Researcher: The target is a FliM/FliN family flagellar motor switch protein from Yersinia pestis, and the binder is a 92-residue minibinder.

Target sequence: ARPPPPPLAAVQLEDLPQTLVMEIGRLTLPLGEIKQLAVGQTLACQTHCYGEVNICLNGQSVGRGSLLRCDEKLVVRIAQWGLQNGENIME

Starting binder: MKELNFRVSEKLAAELKAMADGKKKSAAVEVEVVNPEVPTAALFDDDGKVFPARVVLHAVLDPENGTVEMALSASKVITSKQFNELYKKYNQ

Folding the sequences together gives this model.
Amino acid sequence: ARPPPPPLAAVQLEDLPQTLVMEIGRLTLPLGEIKQLAVGQTLACQTHCYGEVNICLNGQSVGRGSLLRCDEKLVVRIAQWGLQNGENIME
Amino acid sequence: MKELNFRVSEKLAAELKAMADGKKKSAAVEVEVVNPEVPTAALFDDDGKVFPARVVLHAVLDPENGTVEMALSASKVITSKQFNELYKKYNQ
Repeated sequence: ARPPPPPLAAVQLEDLPQTLVMEIGRLTLPLGEIKQLAVGQTLACQTHCYGEVNICLNGQSVGRGSLLRCDEKLVVRIAQWGLQNGENIME
Repeated sequence: MKELNFRVSEKLAAELKAMADGKKKSAAVEVEVVNPEVPTAALFDDDGKVFPARVVLHAVLDPENGTVEMALSASKVITSKQFNELYKKYNQ
């Protein structure tokens, strides 16, 4: 079945797009603070995985990587792909 | 504990305030990470091991607690072919 439109629809039907997701932080704010937010304000979220992140596909870890800055862009450099602890992580 | 800093854009502010007004229950907005603590690194290997990462904030209203829960994720769209090529490179 075709999923909801992906962010990039350049792939052929048989070459189904997949979205890698690397959660890097969480933040919860009460509605009172939300109402007081100003454009241009900086917010902070807490992270334990700043320098090393899980790379997930459909909620399953498929690798690990590092979050880096290159030429003012954030990039992920893959450190491990497809296997964790000598096991197939695609299950 | 480390922090990841991001800036409130006009779009993010509008979406979150609409949620606070009860007009929306969720939002997803691309955000700019602004803290300098993310290390700069030279790229040593460009055979598909380094991805530009887009950071998206996903927000969900929790009306029972009067909060908005937000998760920041870096994401990248790849094809099944690209996924399999990476799998082969690493240990298949």

What does the site look like?

Modeller: It is an extended surface, mostly strands with some helix and loop. Binder strands pair with the target's backbone, while side chains meet hydrophobic target residues such as Met22, Leu27, Ile34 and Trp81. Every structure and binding outcome here is computed rather than measured.

Researcher: Ala20, in the binder's first helix, rests against target Ile34 and Lys35. Does Ala20→Thr strengthen binding over the parent sequence, meaning the best design so far?

Modeller: No, predicted binding stays about the same. Threonine touches the same residues, while binder Lys17 loses its hold on target Leu37, and binder Tyr87 leaves target Gly82. The larger, more polar side chain finds no new partner, and the parent sequence stays.

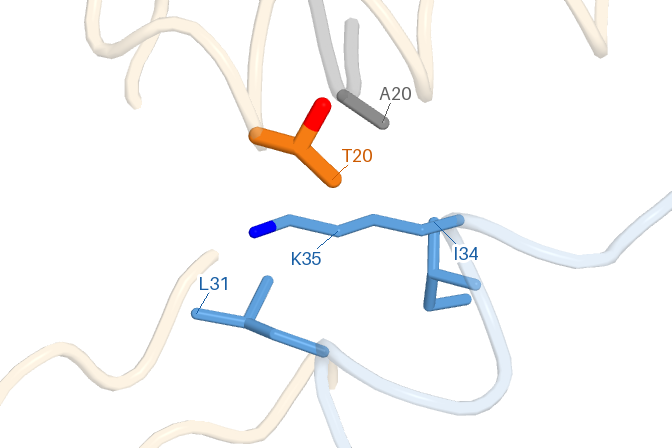
Ala20→Thr, with the old side chain gray, the new one orange, and target Leu31, Ile34 and Lys35 blue. Each close-up shows one of several predicted models, with close polar atoms joined by dashes; only those that persist from model to model count as bonds in the text.

Researcher: Val68, in the binder's fifth strand, pairs its backbone with target Leu29 and touches Ile34. How does the Val68→Ile mutant stack up against the parent sequence?

Modeller: Roughly level in the predictions, so it is not kept. Isoleucine preserves those contacts and also reaches target Leu31. Both side chains are branched and suit a strand, so valine probably does enough already.

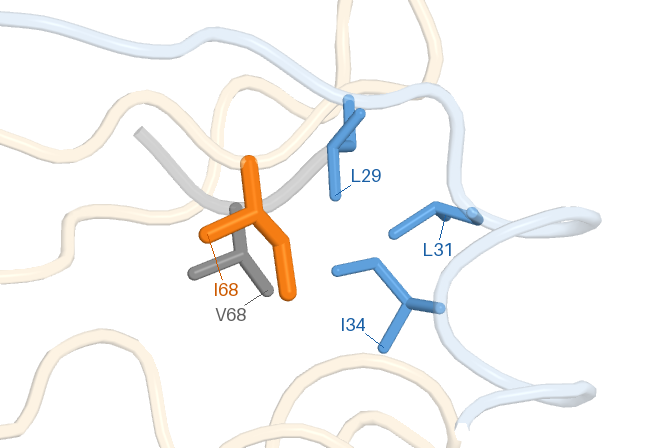
Val68→Ile beside target Leu29, Leu31 and Ile34.

Researcher: Val33, in a binder loop, leans on target Leu74. Is Val33→Pro bad news for binding?

Modeller: No, the prediction is neutral. Proline has no consistent contact with the target, which suggests that valine's contact contributes little. The parent sequence is unchanged.

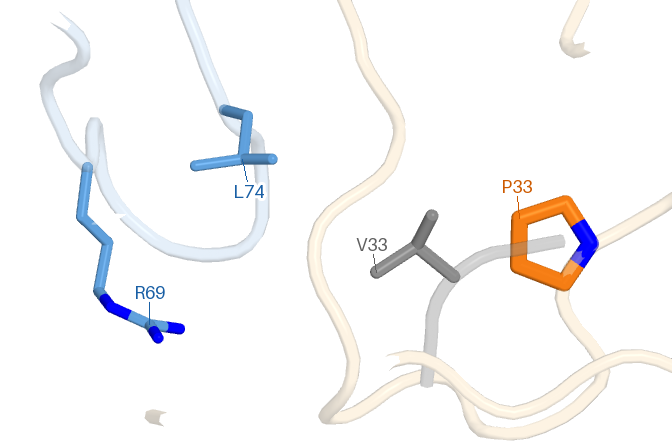
Val33→Pro with target Arg69 and Leu74.

Researcher: Binder Ser73, in the fifth strand, only grazes target Val21 through Ile24. Does the Ser73→Tyr mutant lose affinity?

Modeller: No, predicted affinity is preserved. Tyrosine lies against target Val21, Met22 and Glu23, but covering more of this partly polar stretch brings no clear advantage. Serine stays.

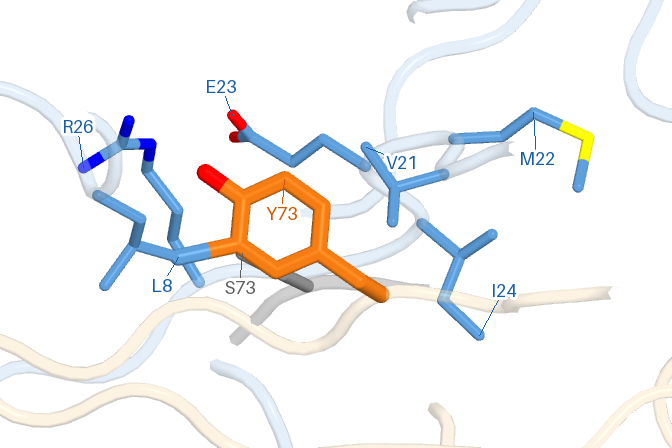
Ser73→Tyr near target Val21, Met22, Glu23 and Ile24.

Researcher: On the same strand, binder Met70 pairs with the backbone of target Leu27 and nestles against Leu27 and Leu29. Would binding be better or worse after Met70→Leu?

Modeller: Neither, it is expected to be similar, and methionine stays. Leucine makes the same contacts, plausibly because either hydrophobic side chain suits these leucines. Elsewhere, binder Met1 gains packing against target Thr47, while binder Phe6 and Leu16 lose target Leu27 and Ile34, respectively.

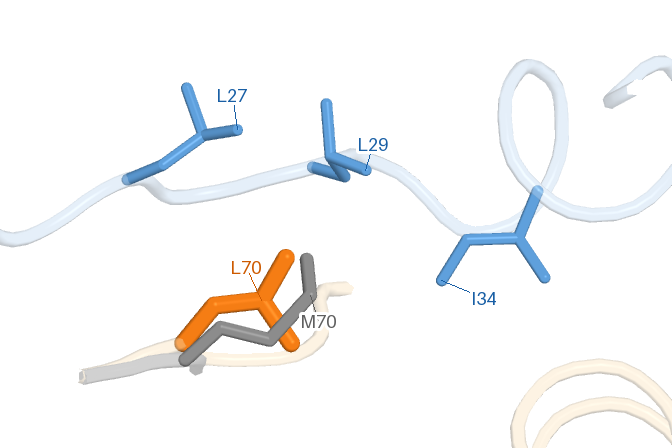
Met70→Leu among target Leu27, Leu29 and Ile34.

Researcher: Ser80, in the binder's second helix, hydrogen-bonds to target Gln18. Does Ser80→Leu strengthen binding?

Modeller: No, computed binding hardly changes. The Gln18 bond goes, backbone hydrogen bonds form with target Glu14 and Leu16, and both the new leucine and binder Lys81 touch Glu14. The gains and the loss may offset each other. Serine is retained.

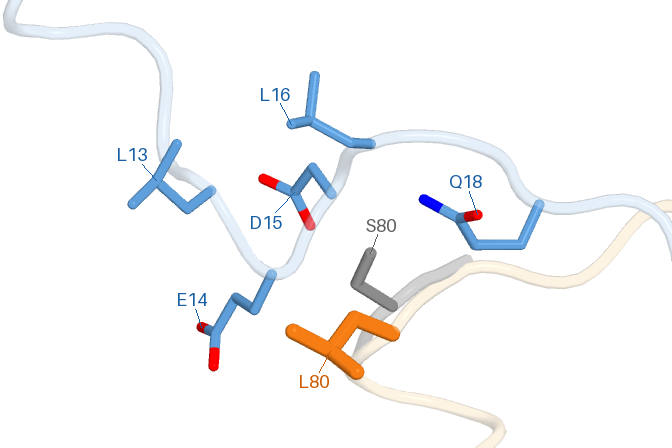
Ser80→Leu with target Glu14, Asp15, Leu16 and Gln18.

Researcher: Back in the fifth strand, binder Ser75 brushes target Thr19, Leu20 and Met22. How does Ser75→Val compare with the parent sequence?

Modeller: It comes out ahead on predicted binding and is carried forward. Valine touches those residues just as lightly, so the contacts don't explain the gain. One possibility is that valine, which favors strand geometry more than serine does, steadies a stretch that pairs with the target's backbone.

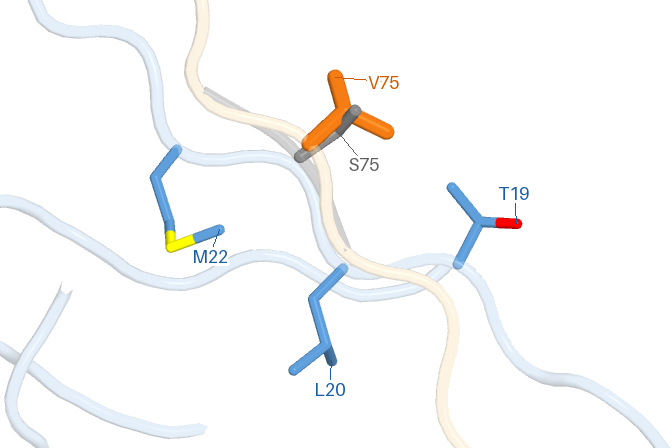
Ser75→Val alongside target Thr19, Leu20 and Met22.

Researcher: Phe44, in the binder's third strand, makes only glancing contact with target Arg77. With Val75 now in the binder, is Phe44→Met bad news?

Modeller: No, good news: predicted binding rises, and the mutation joins the parent sequence. Methionine lies against target Val75 and Arg77, and its backbone hydrogen-bonds to target Val76 and Ile78. Binder Met1 also gains a hydrogen bond to target Thr47 and contacts with Arg69 and Leu74, while binder Pro39 loses target Tyr50. A flexible side chain may fit where a rigid ring does not, letting the strands come close enough to pair.

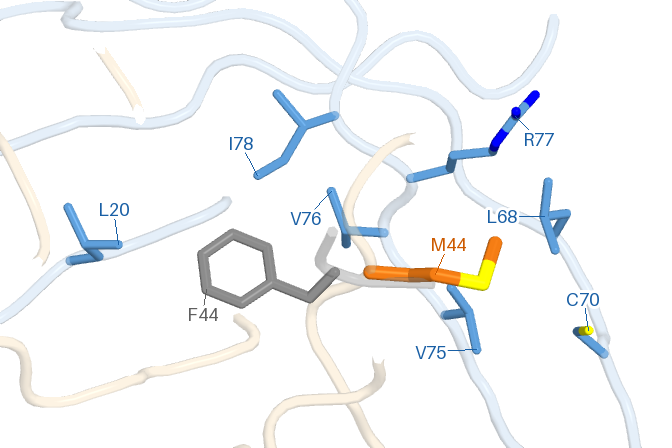
Phe44→Met with target Val75, Val76, Arg77 and Ile78.

Researcher: Binder Lys76, in the fifth strand, meets target Leu20 backbone to backbone. Does the Lys76→Ala mutant lose affinity?

Modeller: No, it gains predicted affinity and becomes the parent sequence. The backbone pairing persists, and the changes appear elsewhere. Binder Ala41 meets target Leu74, binder Ser80 hydrogen-bonds to the backbone of target Leu16, and binder Lys81 touches target Glu14, while binder Val50 leaves target Lys73. Removing a long, charged side chain may let this strand and the following helix settle more closely.

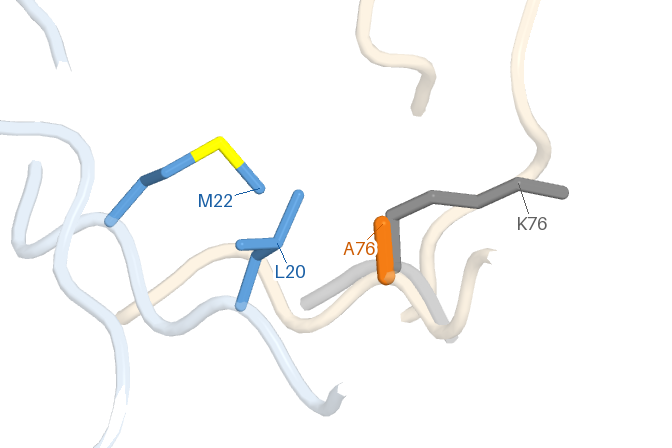
Lys76→Ala next to target Leu20 and Met22.

Researcher: Asn5, in the binder's first strand, sits against target Thr42 and Ala44. Would binding be better or worse after Asn5→Phe?

Modeller: Neither, it is modelled as similar, so asparagine stays. The ring has the same neighbors, and binder Glu3 loses contact with target Ala44. These small target residues probably offer little shelter for an aromatic group.

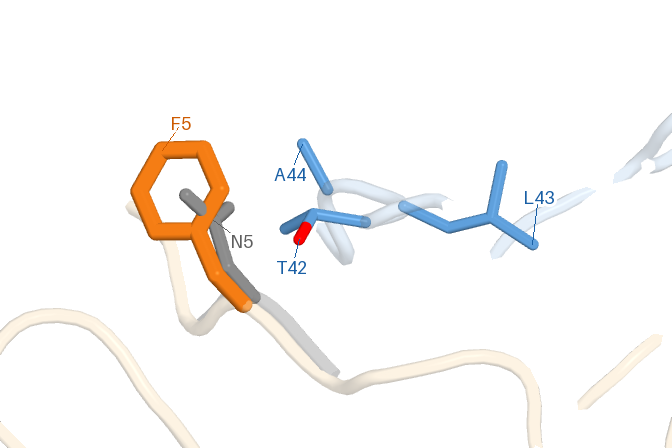
Asn5→Phe by target Thr42, Leu43 and Ala44.

Researcher: Binder Ala74, in the fifth strand, touches target Met22 and pairs with its backbone. Does Ala74→Ile strengthen binding?

Modeller: No, predicted binding is about the same. Isoleucine keeps those interactions and extends to target Ile24 and Leu74, but binder Leu43 loses target Met22. The extra bulk may simply redistribute the hydrophobic packing. Alanine remains.

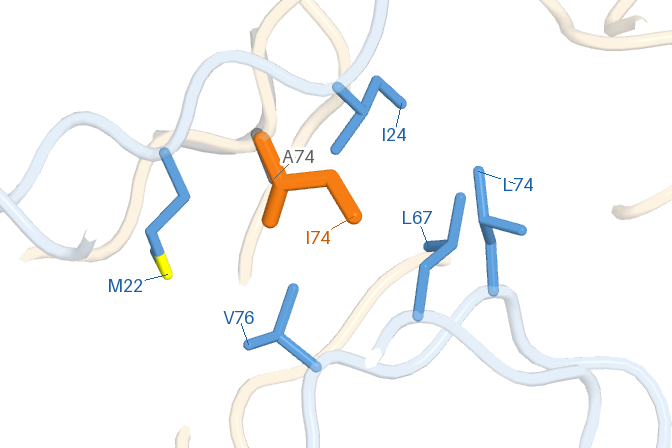
Ala74→Ile among target Met22, Ile24 and Leu74.

Researcher: Binder Arg7, in the first strand, lies over target Gly40. How does Arg7→Leu stack up against the parent sequence?

Modeller: Roughly level in computed binding, and it is not adopted. Leucine also rests on Gly40, which suggests that this contact has no need of a positive charge.

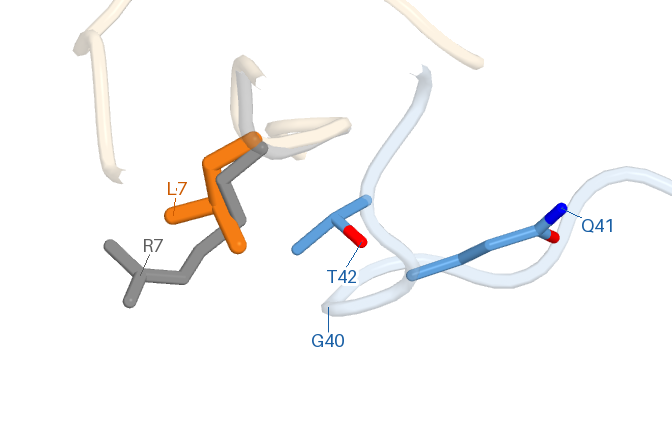
Arg7→Leu near target Gly40, Gln41 and Thr42.

Researcher: Binder Glu10, in the first helix, touches target Val39. Is Glu10→Asp bad news for binding?

Modeller: No, it is predicted to be neutral, and glutamate stays. The shorter acid still reaches Val39, so length seems unimportant here. Binder Glu3 loses target Ala44, and binder Val38 loses target Arg69 and Lys73, without an evident cost.

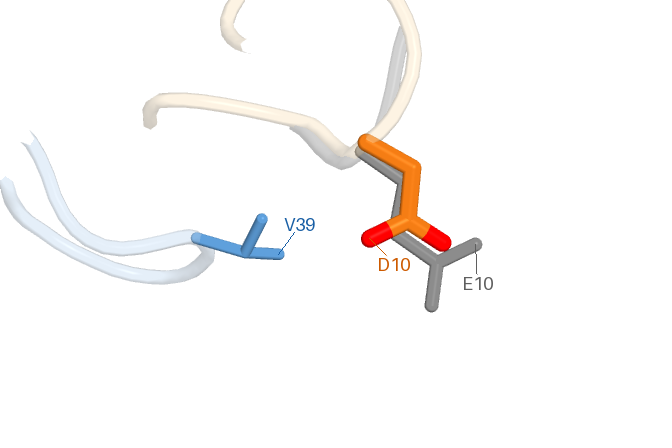
Glu10→Asp beside target Val39.

Researcher: Binder Phe83, in the second helix, sits among target Leu57, Val62 and Trp81, and its backbone hydrogen-bonds to Trp81. Does the Phe83→Asn mutant lose affinity?

Modeller: No, modelled affinity holds. Asparagine gives up Leu57 and Val62, but touches and hydrogen-bonds to target Gln18 and Trp81. Polar interactions may compensate for the lost hydrophobic packing, since both kinds of partner lie within reach. The parent sequence keeps phenylalanine.

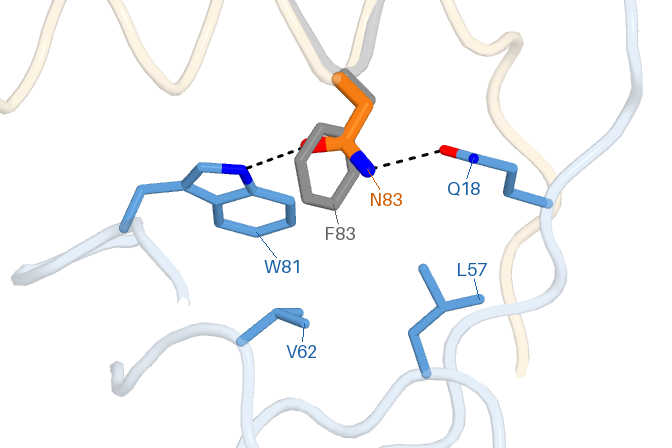
Phe83→Asn with target Gln18, Leu57, Val62 and Trp81.

Researcher: Pro36, in a binder loop, scarcely reaches target Arg69. Would binding be better or worse after Pro36→Glu?

Modeller: Neither, the prediction is similar, so proline stays. Glutamate lies against Arg69 and forms a salt bridge with it. Meanwhile, binder Met1, Glu3 and Val38 lose target Leu68, Ala44 and Arg69, respectively. Those losses, or the cost of drawing charges out of water, may cancel the benefit.

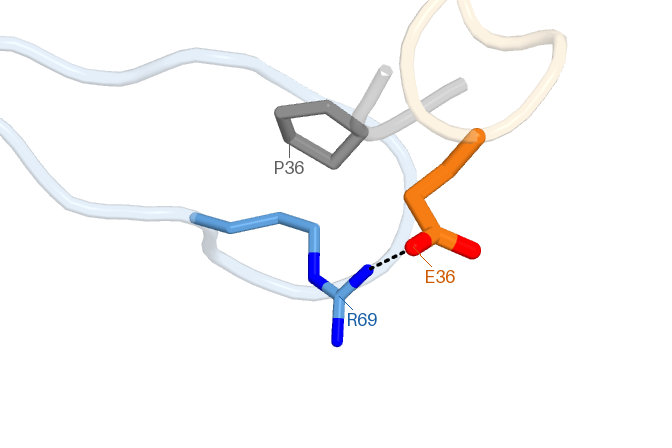
Pro36→Glu next to target Arg69.

Researcher: Binder Leu43, in the third strand, is tucked against target Met22, Val76 and Ile78. Does Leu43→Phe strengthen binding?

Modeller: No, predicted binding gets weaker, and leucine is retained. Phenylalanine keeps those neighbors and adds target Ile55, and binder Tyr90 gains target Gln80. However, binder Met44, Met1 and Val38 lose target Arg77, Leu68 and Arg69, respectively. The pocket is hydrophobic, but the ring may be bulky enough to disturb the surrounding fit.

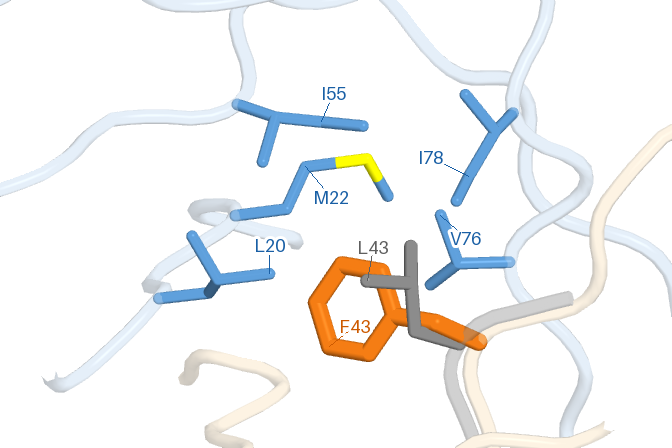
Leu43→Phe among target Met22, Ile55, Val76 and Ile78.

Researcher: Which design ranks highest overall?

Modeller: The one carrying Ser75→Val, Phe44→Met and Lys76→Ala. It is predicted to bind far better than the start, with a confidently modelled interface.

Final binder: MKELNFRVSEKLAAELKAMADGKKKSAAVEVEVVNPEVPTAALMDDDGKVFPARVVLHAVLDPENGTVEMALSAVAVITSKQFNELYKKYNQ

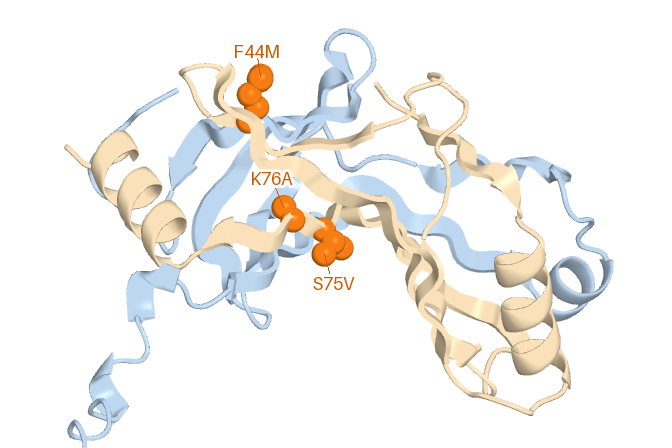
The whole final complex, with the target pale blue, the binder pale orange and the side chains that differ from the start as orange spheres.

Researcher: So what does this target want from a binder?

Modeller: The predictions favor backbone pairing supported by hydrophobic side chains. The binder's first strand runs along target Gly40 to Cys45, and its fifth along target Gln18 to Leu31. Its third strand pairs with target Leu74 to Ile78, a stretch held by the fourth strand in the starting design.

On the binder, they favor leucine at 43, flexible methionine at 44, strand-forming valine at 75 and small alanine at 76. Phenylalanine is best avoided at 43 and 44. Binder positions 68, 70 and 74 accept either nonpolar side chain tried. Binder Leu86, Tyr87 and Tyr90 cover target Trp81, though no mutant tests them, while position 83 accepts either a ring or a hydrogen-bonding amide.

Extra bulk at binder positions 5, 20 or 73 and a salt bridge from 36 bring no clear predicted gain. The predictions seem to favor side chains that let the paired strands fit comfortably over those that merely touch more of the target.